Biochemist: The target is a HigA family addiction module antidote protein from Desulfarculaceae: MYQKETPHPMHPGHVLLDQYLLPQQETISRLARRMKVPQGMLQRVVNGESPLCRALAHKLAQHYDQPVDYWLRLQVRYDQ

The starting antibody Fv, numbered sequentially along its heavy (HC) and light (LC) chains, is: VH: EVQLVESGGGLVKPGGSLKLSCAASGFTFSSYHMSWVRQTPEKRLEWVAMIKMRGTRKYYPDSVKGRFTISRDNAKNTLYLQMSSLRSEDTAMYYCAREDSFFHPAYWGQGTLVTVSS VL: DIQMTQSPASQSASLGESVTITCLASQTIGFFLAWYQQKPGKSPQLLIYAADYLGDGVPSRFSGSGSGTKFSFKISSLQAEDFVSYYCQQANPYGSTFGGGTKLEIK

Folding the sequences together gives this model.
Amino acid sequence: MYQKETPHPMHPGHVLLDQYLLPQQETISRLARRMKVPQGMLQRVVNGESPLCRALAHKLAQHYDQPVDYWLRLQVRYDQ
Amino acid sequence: EVQLVESGGGLVKPGGSLKLSCAASGFTFSSYHMSWVRQTPEKRLEWVAMIKMRGTRKYYPDSVKGRFTISRDNAKNTLYLQMSSLRSEDTAMYYCAREDSFFHPAYWGQGTLVTVSS
Amino acid sequence: DIQMTQSPASQSASLGESVTITCLASQTIGFFLAWYQQKPGKSPQLLIYAADYLGDGVPSRFSGSGSGTKFSFKISSLQAEDFVSYYCQQANPYGSTFGGGTKLEIK
Repeated sequence: MYQKETPHPMHPGHVLLDQYLLPQQETISRLARRMKVPQGMLQRVVNGESPLCRALAHKLAQHYDQPVDYWLRLQVRYDQ
Repeated sequence: EVQLVESGGGLVKPGGSLKLSCAASGFTFSSYHMSWVRQTPEKRLEWVAMIKMRGTRKYYPDSVKGRFTISRDNAKNTLYLQMSSLRSEDTAMYYCAREDSFFHPAYWGQGTLVTVSS
Repeated sequence: DIQMTQSPASQSASLGESVTITCLASQTIGFFLAWYQQKPGKSPQLLIYAADYLGDGVPSRFSGSGSGTKFSFKISSLQAEDFVSYYCQQANPYGSTFGGGTKLEIK
């Protein structure tokens, strides 16, 4: 099924912000430190300015106790 | 094939307790979030608990928070729901479900009936 | 809590027709919405997930669309086995809410 008027899917970084960071009152700096990723890279992803790369997807899935493919499928959907 | 078999339902008086079990087979149990969903006599579907795959977090709606406890034993491939302080509005068919990656119950058991009546 | 308003509560239709069921969310839920079918005496079965992806083995006459707050579920070319109940469901990492259901009846 094609959807000619499908709204743009949420950027995975906006999903991270809206469904994880804000509800848990987690800061980008603290999350970046706990996952051992560069804060600037994480900030750009949260802002929707950079894609959520595979390496970050795996770290997020492990951090949040999620299926390995959760973040990957969000990025794939956004890129369509 | 994914199989989920609930047990432990029955008749209980208000204020009583009941523990439901769900035996899982046909998949790697520890790789999936699991949930309990109930269906009332009016046919309303209500989510009542979710537990993450490694058991790190549990979530409940306000209607059952403090009265229901979800748990899992990944070594025995079994999901549990401990219910206490039961009320007549808790009367429902209780389903065990395996969630997909987007937190949608994708595979459901056959259900076990819980009736709370004086 | 996020409220899901599903309409209509019931609908009559004939074999071969198409029907559309809608769900409105009380706040934006992105595309995190699923549709279920429930036959009498059976547990619900996932048909559509992530608003518009067909579940495994689900016939292509079923489709979903929408994002944000308004979602639609369509059955094209209705068959006899389709005259059962349907539910939408929103989910996030902390919980979920189902719509009130739609019973589809044959004319």

Structural biologist: Every structure and binding verdict here comes from prediction rather than measurement.

Biochemist: Suppose I say HC K52→G would impair recognition of the target. True?

Structural biologist: Not true; predicted recognition stays steady. This CDR-H2 lysine hydrogen-bonds to the backbone of target Y64 and rests against D65. Glycine gives that up, but the HC M53 and T56 backbones now bond to target D65, and HC R57 to the backbone of target H63, perhaps compensating. The parent sequence is unchanged.

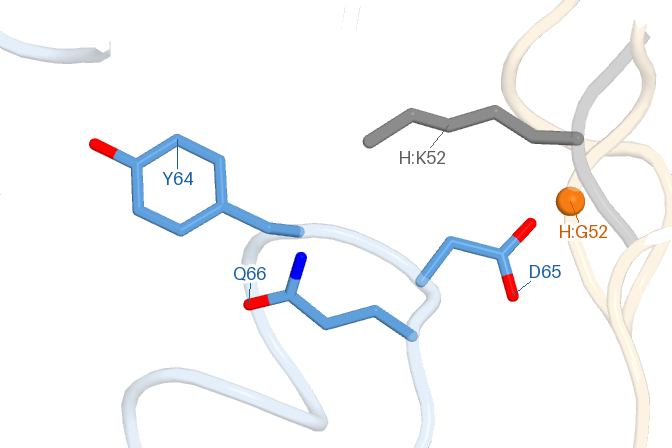
HC K52→G beside target Y64, D65 and Q66, with the old side chain gray, the new residue orange and the target blue. These views use one predicted model apiece and draw its polar contacts as dashes; some don't hold up in repeat predictions, and the text doesn't count them.

Biochemist: Is it correct that the variant with HC G55→W and LC Y53→I outperforms the parent sequence?

Structural biologist: Incorrect; modelled performance is on par, so neither is kept. The CDR-H2 tryptophan lies against target D65 and bonds to it through its backbone, while the CDR-L2 isoleucine loses most of tyrosine's contact with target R77. HC H33 gains a hydrogen bond, and HC R54 and T56 each lose one. These changes may cancel.

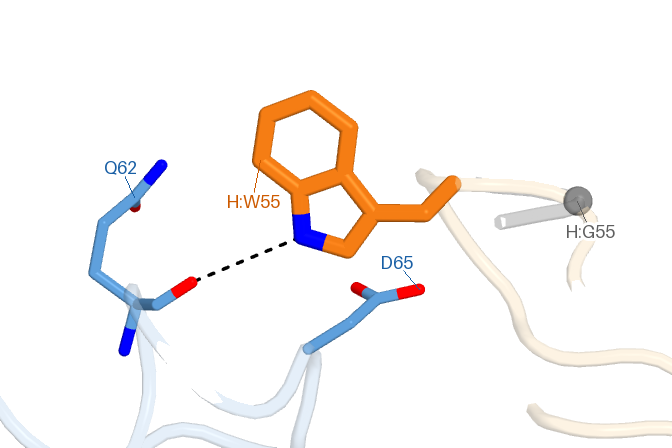
HC G55→W beside target Q62 and D65.

Biochemist: Does HC F103→L together with LC F31→H make a better binder?

Structural biologist: No, a far poorer one is predicted, and both are dropped. HC F103 in CDR-H3 sits against target Y70, and LC F31 in CDR-L1 against target P9, L74 and R77. The variant cannot be placed reliably on the target, and this pairing cannot tell us which mutation is responsible.

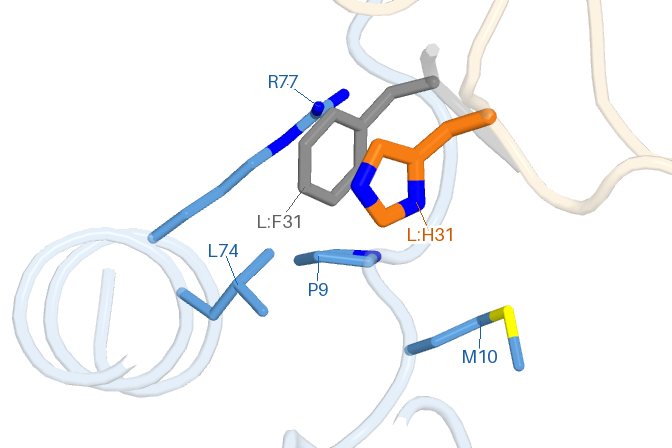
LC F31→H with target P9, M10, L74 and R77.

Biochemist: Does HC F103→I alone show enhanced affinity?

Structural biologist: No, predicted affinity is greatly diminished, so the parent sequence stands. Isoleucine branches close to the backbone and may fit poorly where phenylalanine meets target Y70, but there is no trustworthy model of this complex to check.

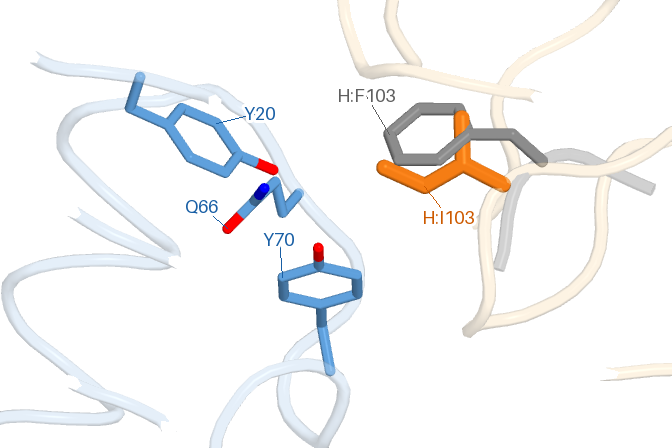
HC F103→I with target Y20, Q66 and Y70.

Biochemist: Does HC M53→L with LC N92→S weaken binding?

Structural biologist: No, it strengthens predicted binding, and both join the parent sequence. In CDR-H2, leucine keeps methionine's packing against target Q66 and P67 and adds D65. HC R57 picks up target H63 and Y64, although HC T56 loses a hydrogen bond. In CDR-L3, asparagine only grazes target Q19, and serine makes no lasting contact. A better-seated CDR-H2 is plausible, but neither mutation is isolated.

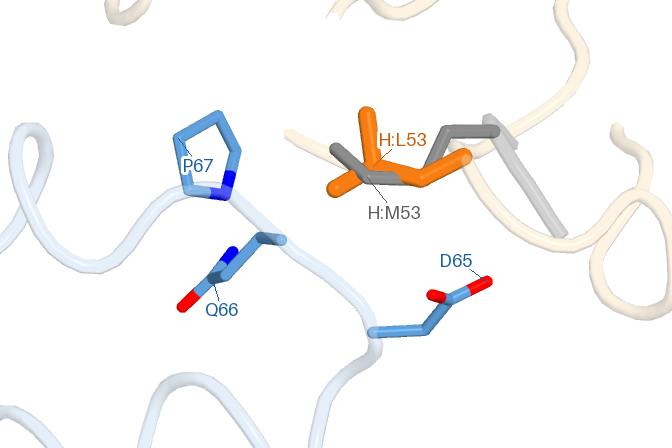
HC M53→L beside target D65, Q66 and P67.

Biochemist: On this new parent sequence, HC K52→G would impair recognition. True?

Structural biologist: Not true; recognition is predicted to improve, and glycine is kept. Lysine's bond to target Y64 goes again, as does some nearby packing, but the backbones of HC L53, G55 and T56 all gain hydrogen bonds to target D65. Glycine may let the loop curl around that aspartate. The same mutation is neutral in the starting design, so context matters.

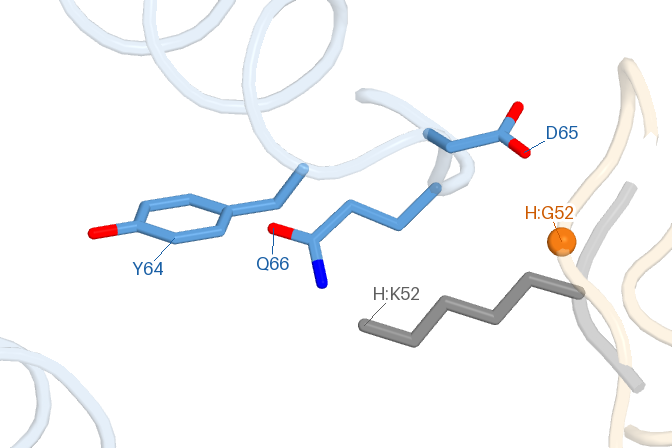
HC K52→G beside target Y64, D65 and Q66.

Biochemist: Is it correct that LC F31→Q outperforms the parent sequence?

Structural biologist: Incorrect; it underperforms by a wide margin in the prediction, so phenylalanine stays. The ring covers target L74 and R77, whereas glutamine only brushes target P7, P9 and M10. A polar amide is probably a poor substitute against a leucine and an arginine's long stem.

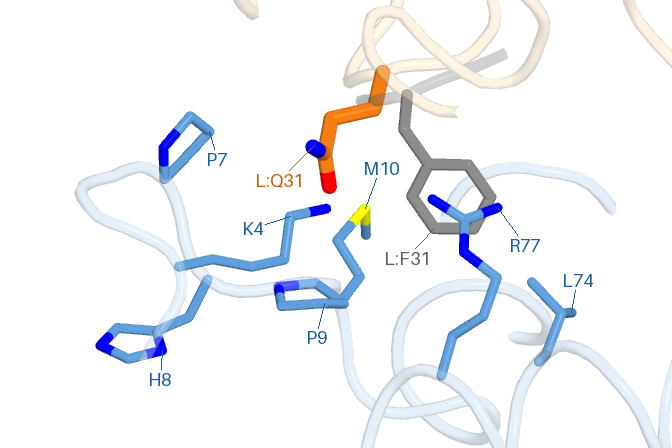
LC F31→Q with target P7, P9, M10, L74 and R77.

Biochemist: Does HC H33→Q show enhanced affinity?

Structural biologist: Yes, computed affinity is enhanced, and the mutation carries forward. The contacts don't explain why. This CDR-H1 histidine hardly reaches target D65, glutamine has no consistent partner, and LC Y94 loses its bond to the backbone of target Q19.

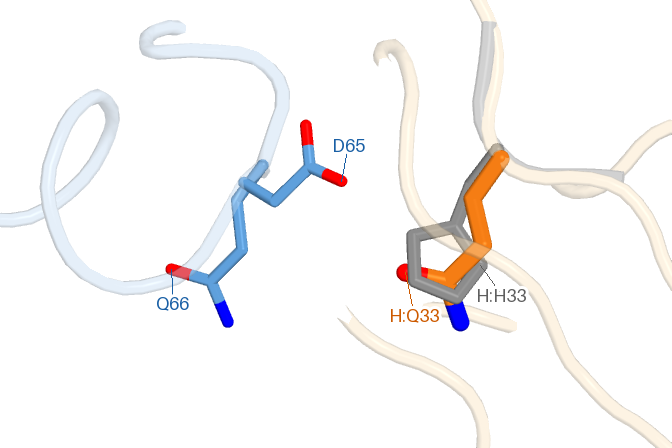
HC H33→Q near target D65 and Q66.

Biochemist: Does HC R57→H weaken binding?

Structural biologist: Yes, it is predicted to, so arginine stays. Histidine keeps this CDR-H2 position's contacts with target Y64 and D65 but loses the hydrogen bonds to target H63. It is also shorter and mostly uncharged, which could matter more than those bonds.

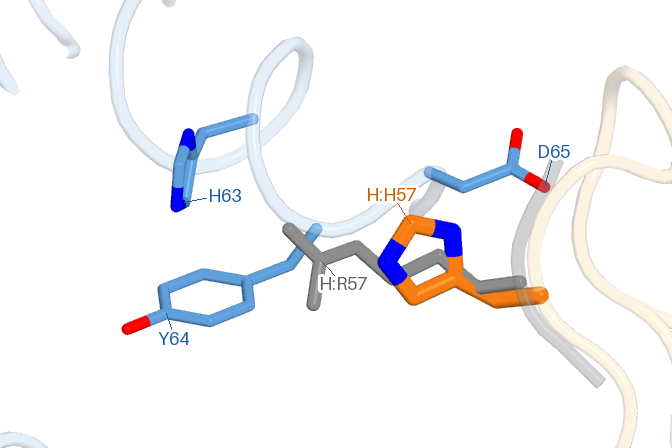
HC R57→H beside target H63, Y64 and D65.

Biochemist: LC Y94→L would impair recognition. True?

Structural biologist: Not true; modelled recognition holds steady, and the parent sequence is retained. The CDR-L3 tyrosine packs against and hydrogen-bonds to target Y20 and Q24, while leucine simply leans on target P23 and Q24. Nonpolar contact seems sufficient here.

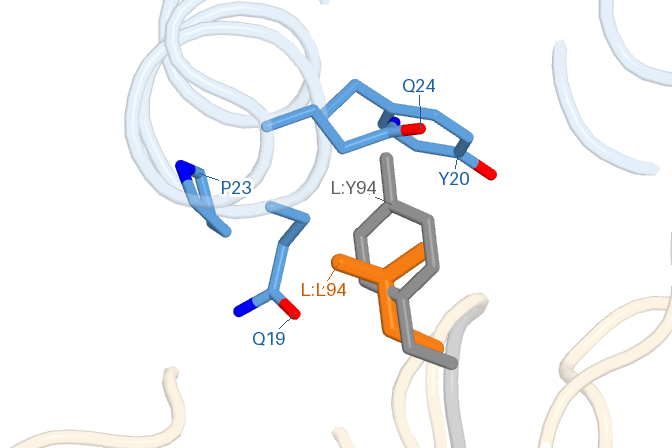
LC Y94→L with target Q19, Y20, P23 and Q24.

Biochemist: Is it correct that HC F103→L, now alone, outperforms the parent sequence?

Structural biologist: Correct; it is predicted to bind better and is adopted. Leucine still meets target Y70, though contact with target Q66 goes, along with the bond from HC S101 to target R73. Those losses don't explain the gain; leucine's shape may simply fit better. This casts suspicion on LC F31→H in the earlier pair, but the parent sequence has changed since both that variant and the isoleucine one.

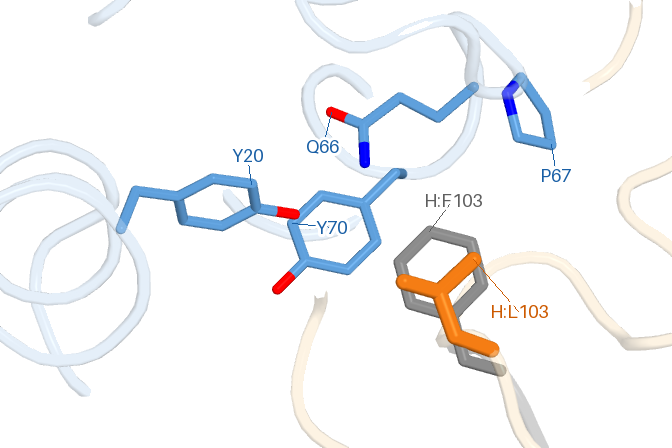
HC F103→L with target Y20, Q66, P67 and Y70.

Biochemist: Is the HC R57→K version a better binder?

Structural biologist: No, they're on par in the prediction, and arginine remains. Like histidine, lysine loses the bonds to target H63 while holding Y64 and D65. That suggests the bonds are dispensable, and that a long, positive side chain is what counts.

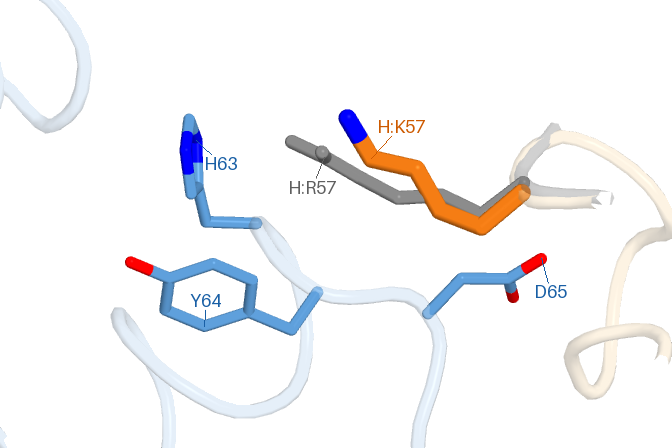
HC R57→K beside target H63, Y64 and D65.

Biochemist: Does HC F102→Y show enhanced affinity?

Structural biologist: No, expected affinity is comparable, so it isn't kept. This CDR-H3 phenylalanine lies across target Y70, R73 and L74. Tyrosine retains the last two, and LC Y49 loses its bond to target R73. The added hydroxyl appears tolerated but brings no benefit.

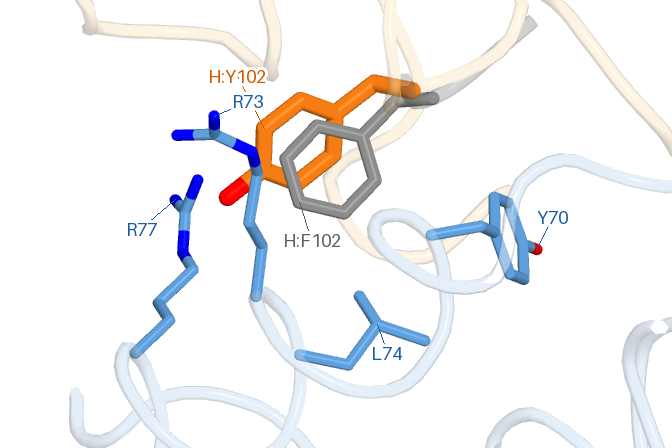
HC F102→Y with target Y70, R73, L74 and R77.

Biochemist: Does HC R54→S weaken binding?

Structural biologist: No, predicted binding looks unaffected, and the parent sequence stands. This CDR-H2 arginine hydrogen-bonds to target Q62 and forms a salt bridge with D65. Serine loses both, but keeps the backbone bond to target D65 and adds one from its hydroxyl, while HC L53 gains packing there. That may make up for the charge.

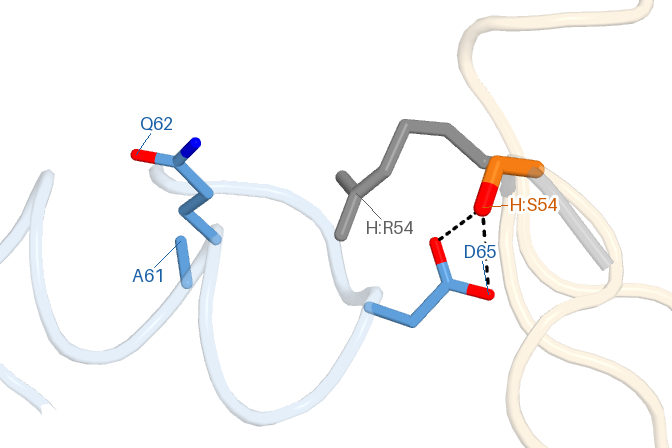
HC R54→S beside target A61, Q62 and D65.

Biochemist: HC S31→F would impair recognition. True?

Structural biologist: Not true; computed recognition stays level, and serine remains. Either residue at this CDR-H1 position only skims target P67, so the ring apparently finds little to bury itself against.

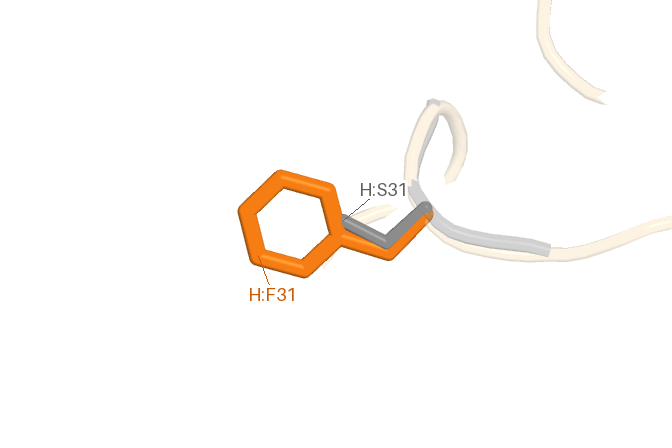
HC S31→F, with no target residue close enough to draw.

Biochemist: Is it correct that HC S31→T outperforms the parent sequence?

Structural biologist: Incorrect; predicted performance is on par, so it isn't adopted. Threonine has the same glancing contact with target P67 as serine, consistent with a position at the rim of the interface.

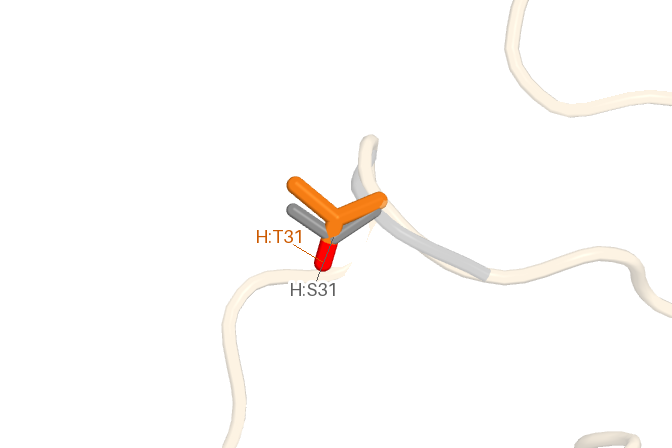
HC S31→T, with no target residue near enough to show.

Biochemist: Which design comes out best overall?

Structural biologist: The one carrying HC H33→Q, K52→G, M53→L and F103→L with LC N92→S. It is predicted to bind far better than the start, with a confidently modelled interface: VH: EVQLVESGGGLVKPGGSLKLSCAASGFTFSSYQMSWVRQTPEKRLEWVAMIGLRGTRKYYPDSVKGRFTISRDNAKNTLYLQMSSLRSEDTAMYYCAREDSFLHPAYWGQGTLVTVSS VL: DIQMTQSPASQSASLGESVTITCLASQTIGFFLAWYQQKPGKSPQLLIYAADYLGDGVPSRFSGSGSGTKFSFKISSLQAEDFVSYYCQQASPYGSTFGGGTKLEIK

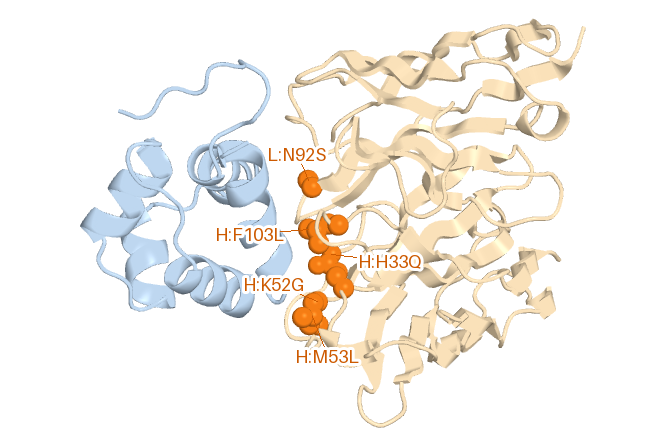
The final complex, with the target pale blue, the binder pale orange and side chains that differ from the start as orange spheres.

Biochemist: What does this target want from a binder?

Structural biologist: The predictions favor a CDR-H2 that surrounds target D65 with backbone hydrogen bonds from HC positions 53 to 57, with glycine at HC 52 alongside leucine at HC 53. They prefer arginine or lysine to histidine at HC 57, while the salt bridge from HC 54 is replaceable.

They also favor hydrophobic cover over the target helix bearing Y70, R73, L74 and R77: an aromatic ring at HC 102, leucine at HC 103 in the final context, and phenylalanine at LC 31. LC F32 adds packing and LC D52 forms a salt bridge with target R77, though neither is varied. Glutamine is preferred to histidine at HC 33 for unclear reasons, and HC 31 and LC 94 tolerate the substitutions tried.

Above all, the predictions argue against a polar residue at LC 31 and, at least in the starting context, isoleucine at HC 103.